# Side-chain changes in a minibinder against a nuclear transport factor 2 family protein

Target, nuclear transport factor 2 family protein: MDPQDEFLSWAGPALHAAEAALAVGDPSHRIAMWSHRDPVSLFGAVGVSATGWDRLEPTFRRVAARLAGGHDVTVELMASDVVGDMAYTAAVVRFVGTIDGGEPRPFALRATSVFRREDGEWKVIHEHTDFISPDTPTDS

Starting binder: MSEEEREALKAFLVRVVEAYSDDPEAIARARRAIEEYGKGNFAYLIRIGESGNLFLSLFNLETKKGPALPLRPRRRR

All structures and effects on binding were computed by a predictive model, and none was measured.

## 1. L45I, S57M and K65S

Together, L45I, S57M and K65S reduced predicted binding, so the starting design remained the incumbent. Binder L45 had rested against target P13 and A14, S57 had hydrogen-bonded to the backbone of target P13, and K65 had touched target E76. The variant could not be placed reliably, and no single change could be blamed.

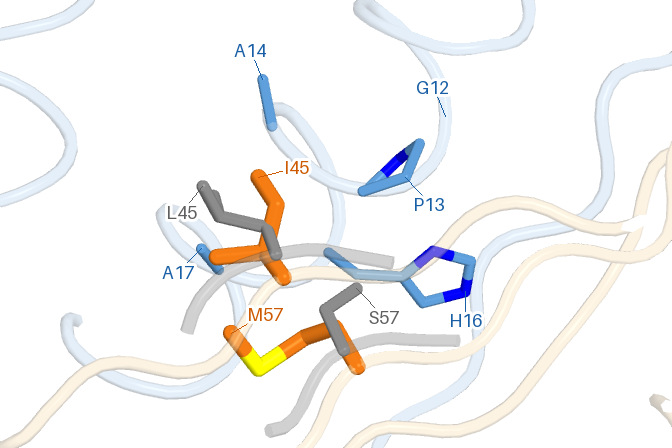
S57M and L45I beside target P13, A14, H16 and A17, with old side chains in gray, new ones in orange and target residues in blue. In every panel, a dashed line is a polar contact in that particular model; some don't hold up in repeat predictions, and the text doesn't count them.

## 2. F59R

F59R was predicted to be very harmful and was discarded. On the binder's second strand, F59 had nestled among target G12, P13, H16 and L77. The arginine's contacts were uncertain, but a flexible, charged side chain probably suited this largely nonpolar patch poorly.

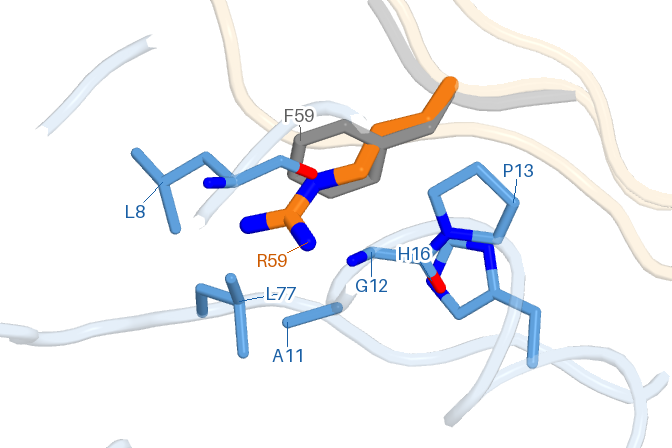
F59R near target G12, P13, H16 and L77, with the variant superimposed on the earlier pose.

## 3. A43F and K65R

The variant carrying A43F and K65R was expected to be a weaker binder and was dropped. Binder A43, on the first strand, had fitted against target S9 and P13, while K65 had met target E76. A phenyl ring may have been too large for the alanine's space, although the changes were not separated and no dependable complex emerged.

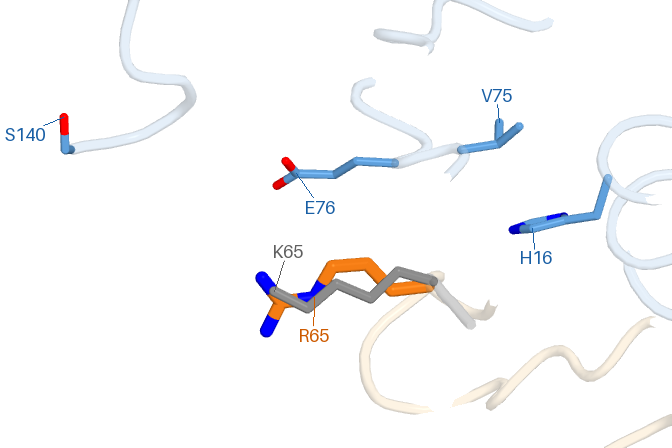
K65R alongside target H16, V75 and E76.

## 4. S57I

S57I alone was expected to hurt binding and was not kept. Isoleucine lacked the hydroxyl with which binder S57 had bonded to the backbone of target P13, and its branched shape may have crowded that helix. The variant's placement was too uncertain to confirm either explanation.

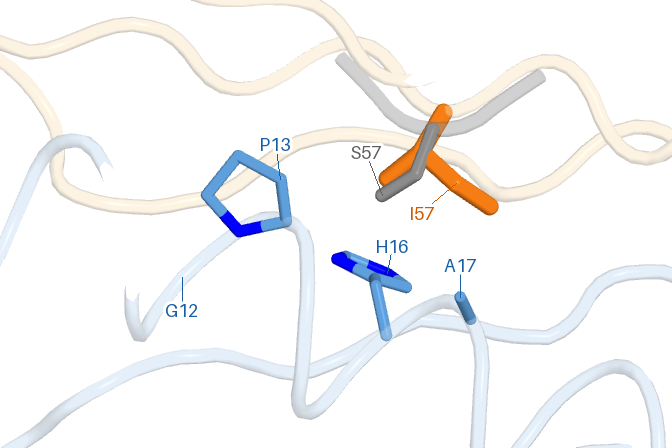
S57I facing target G12, P13, H16 and A17.

## 5. S51K, F59L and G66N

With S51K, F59L and G66N, the design was far less likely to bind, by the model, and the incumbent stood. Binder S51 had hydrogen-bonded to target D26, F59 had covered the patch around target P13, and G66 had made a backbone hydrogen bond with target H16. Losing the ring or adding bulk at the glycine could have been costly, but the new contacts were unresolved.

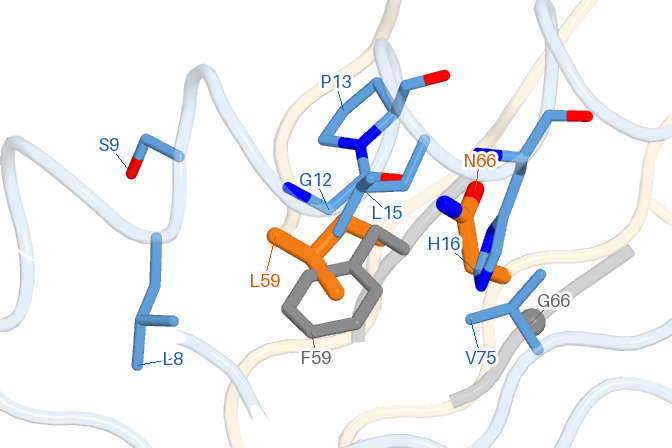
F59L and G66N near target G12, P13 and H16, with the variant overlaid on the earlier pose.

## 6. P67V

P67V greatly improved predicted binding and gave a new incumbent. On the binder's third strand, both proline and valine only grazed target H16 and V73, so direct contacts did not explain the gain. Valine favors extended strands and restores the backbone NH that proline lacks, which may have steadied the sheet. Elsewhere, binder R47 gained a backbone hydrogen bond with target H29.

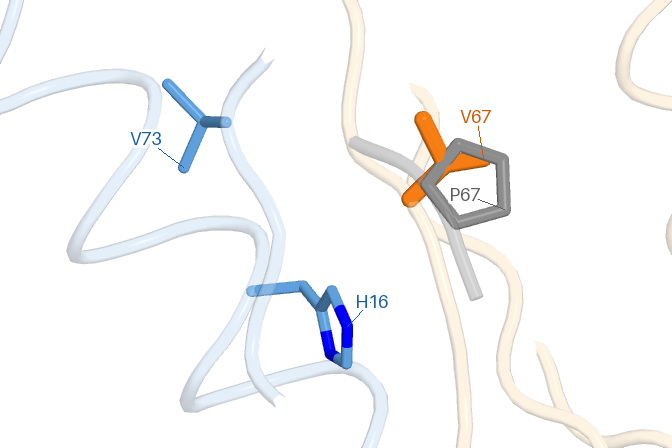
P67V next to target H16 and V73.

## 7. S51N and F55Y

S51N and F55Y were jointly predicted to be helpful, and both were carried forward with V67. Binder N51 kept the backbone hydrogen bond with target D26 but lost the serine's additional bond. Y55 still lay against target A20, A21 and H29, though no longer V24. Backbone bonds from binder R47 to target H29 and from binder K64 to target L77 also disappeared. These losses left the improvement unexplained.

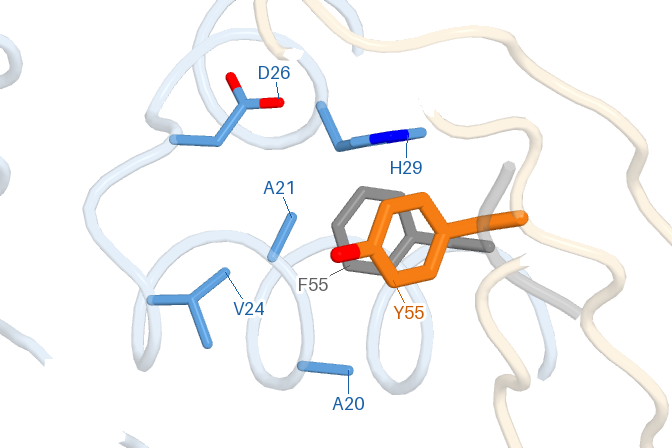
F55Y among target A20, A21, V24, D26 and H29.

## 8. E50R, F59V and K64R

Predicted binding was sharply reduced by E50R, F59V and K64R, which were rejected. The binder shifted, and its loop lost the salt bridge from E50 to target R61 and the backbone bonds with target D26 and S28. V59 reached only target L8, leaving the phenylalanine's patch. New salt bridges, from binder R64 to target D81 and binder K65 to target D139, evidently did not compensate.

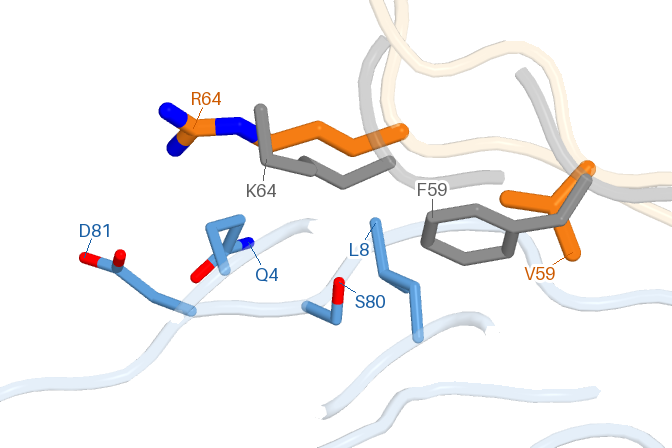
K64R and F59V near target Q4, L8 and D81, with the old binder superimposed on the new pose.

## 9. Y44F, N51S and Y55F

Combining Y44F with the reversions N51S and Y55F was expected to hurt considerably, and the incumbent was retained. Binder S51 regained its extra bond to target D26, and F55 again reached target V24, so the contacts offered no explanation. Binder position 44 merely brushed target P13 with either ring. Its hydroxyl may have mattered within the binder, but Y44F was not tested alone.

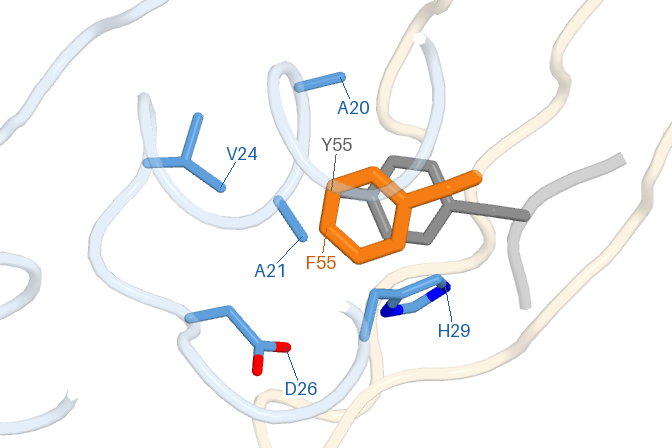
Y55F beside target A20, A21, V24 and H29.

## 10. R47T and S57Y

R47T with S57Y was expected to give a much weaker binder, and neither was adopted. Binder T47 added a hydrogen bond to target H29. Y57 spread over target P13, H16, A17 and A20 but gave up the serine's bond to the P13 backbone. Binder L45 also lost target A14, and binder E50 lost target S28, suggesting that the ring disturbed the fit of the sheet.

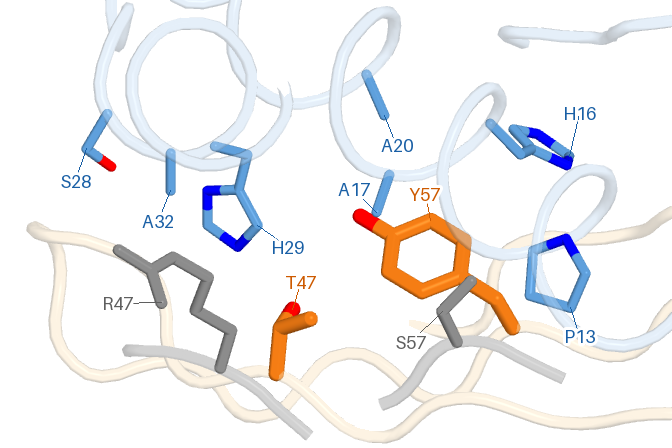
S57Y and R47T with target P13, H16, A17, A20 and H29.

## 11. G49T, E50H and F59L

The changes G49T, E50H and F59L were predicted to be strongly harmful and were set aside. In a shifted pose, binder T49 leaned on target H29, but H50 had no stable partner and N51 let go of target D26. L59 retained target P13, H16 and L77 but not G12, and binder G66 lost its bond with target H16. Release of the loop plausibly contributed.

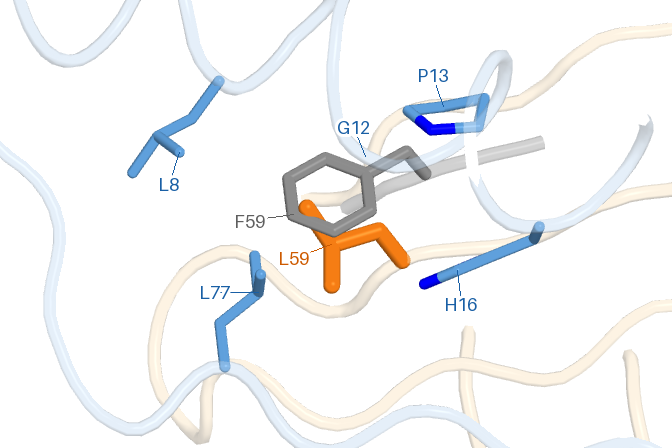
F59L among target G12, P13, H16 and L77.

## 12. Y44H, S57Q and F59L

By the model, Y44H, S57Q and F59L made binding much less likely, leaving the incumbent in place. Binder Y44 had been marginal to the interface, whereas S57 and F59 had both engaged target P13. No trustworthy arrangement was found. The longer glutamine and nonaromatic leucine may both have fitted that part of the helix badly.

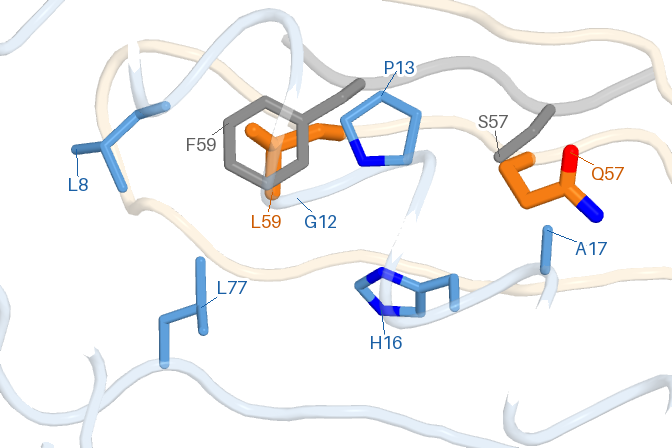
F59L and S57Q near target P13, H16, A17 and L77.

## 13. E50T

On its own, E50T greatly reduced predicted binding and was discarded. Binder T50 hydrogen-bonded to target D26 and still touched target S28, but the salt bridge to target R61 and the backbone bond with S28 were gone. Binder N51 also detached from target D26. Glutamate therefore appeared to anchor the loop, despite lying near the like charge of that aspartate.

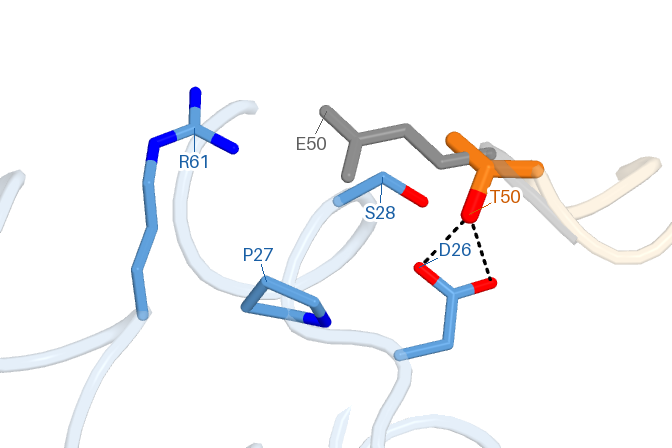
E50T with target D26, P27, S28 and R61.

## 14. R47F, N51D and G66A

R47F, N51D and G66A were expected to hurt severely and were not retained. Binder R47 had contacted target H29, while N51 and G66 had formed backbone bonds with target D26 and H16, respectively. The variant's position remained uncertain. Repulsion between binder D51 and target D26 was one possible cause, and crowding by the new methyl group was another.

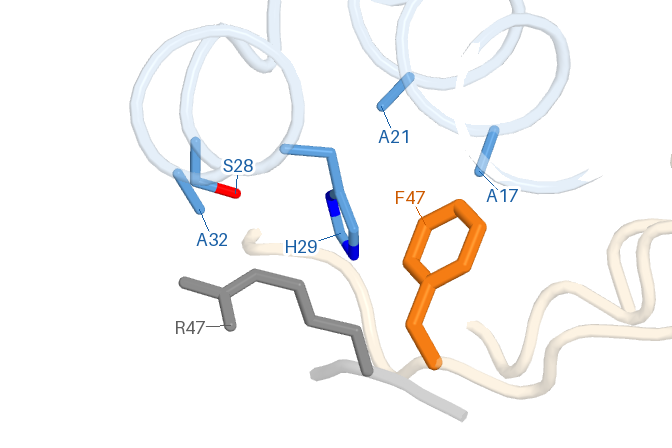
R47F near target S28, H29 and A32.

## 15. S57F

The single change S57F was predicted to be very harmful, and the serine stayed. Like tyrosine, phenylalanine covered target P13, H16, A17 and A20 while forfeiting the hydrogen bond to P13. Again, binder L45 parted from target A14 and binder E50 from target S28. A ring here was thus enough to produce these losses, suggesting that a close polar fit mattered more than broader contact.

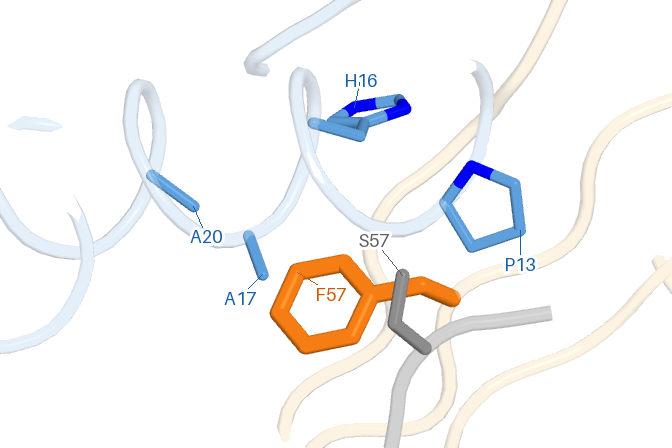
S57F against target P13, H16, A17 and A20.

## 16. L9R, N51K and Y55W

The variant with L9R, N51K and Y55W was expected to be a stronger binder and became the incumbent. Binder K51 traded the backbone bond with target D26 for a hydrogen bond to the backbone of target V24, lying along G25 and D26. W55 kept target A20, A21 and H29 and recovered V24, its broad indole plausibly suiting these mostly small, nonpolar neighbors. Binder S57 also gained contact with target A17. Position 9, in the binder's first helix, made no lasting target contact before or after. Credit could not be divided among the changes.

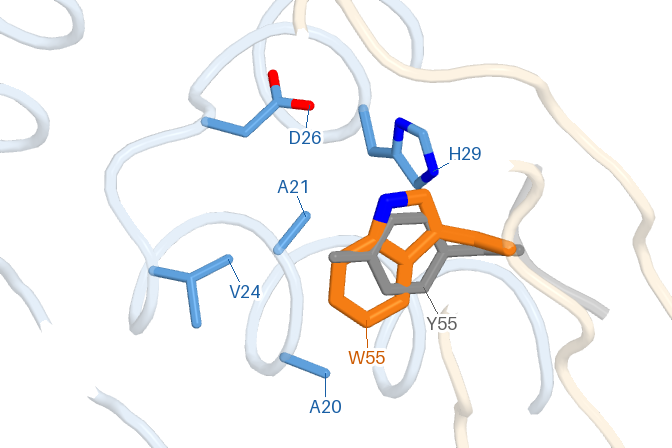
Y55W among target A20, A21, V24, D26 and H29.

## The final design and the target's preferences

Variant 16 was the best overall, with predicted binding much improved over the start and a confidently modelled interface. Its net changes were L9R, S51K, F55W and P67V.

Final binder: MSEEEREARKAFLVRVVEAYSDDPEAIARARRAIEEYGKGNFAYLIRIGEKGNLWLSLFNLETKKGVALPLRPRRRR

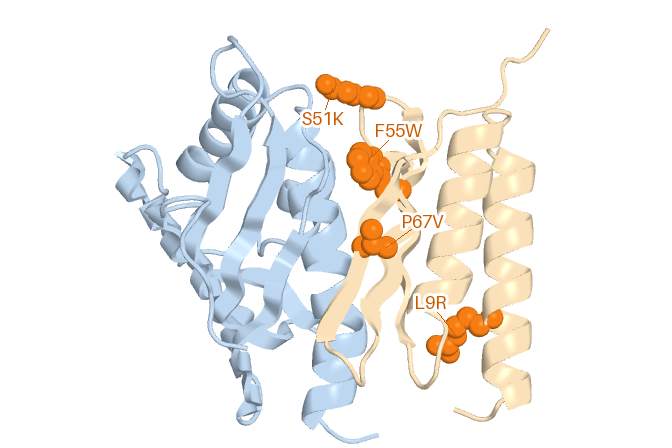
The final complex, with the target in pale blue, the binder in pale orange and side chains that differ from the start as orange spheres.

The predictions favored a binder sheet lying closely along the target helix from L8 to V24, with an adjoining loop held near target D26. Single changes gave the clearest support for a small hydrogen-bond donor at binder position 57, phenylalanine at 59, glutamate at 50 opposite target R61, and valine over proline at 67. Tryptophan at 55 and lysine at 51 were favored only in combination with each other and R9. Binder A43, L45, R47 and G66 also lined the interface, although they were replaced only alongside other changes.

The predictions argued against bulk at binder position 57, positive charge at 59 and loss of the acid at 50, and less conclusively against smaller aliphatic residues at 59 or larger residues at 43 and 66. Added contacts did not improve predicted binding when they came at the expense of the serine's hydrogen bond or the loop's anchor.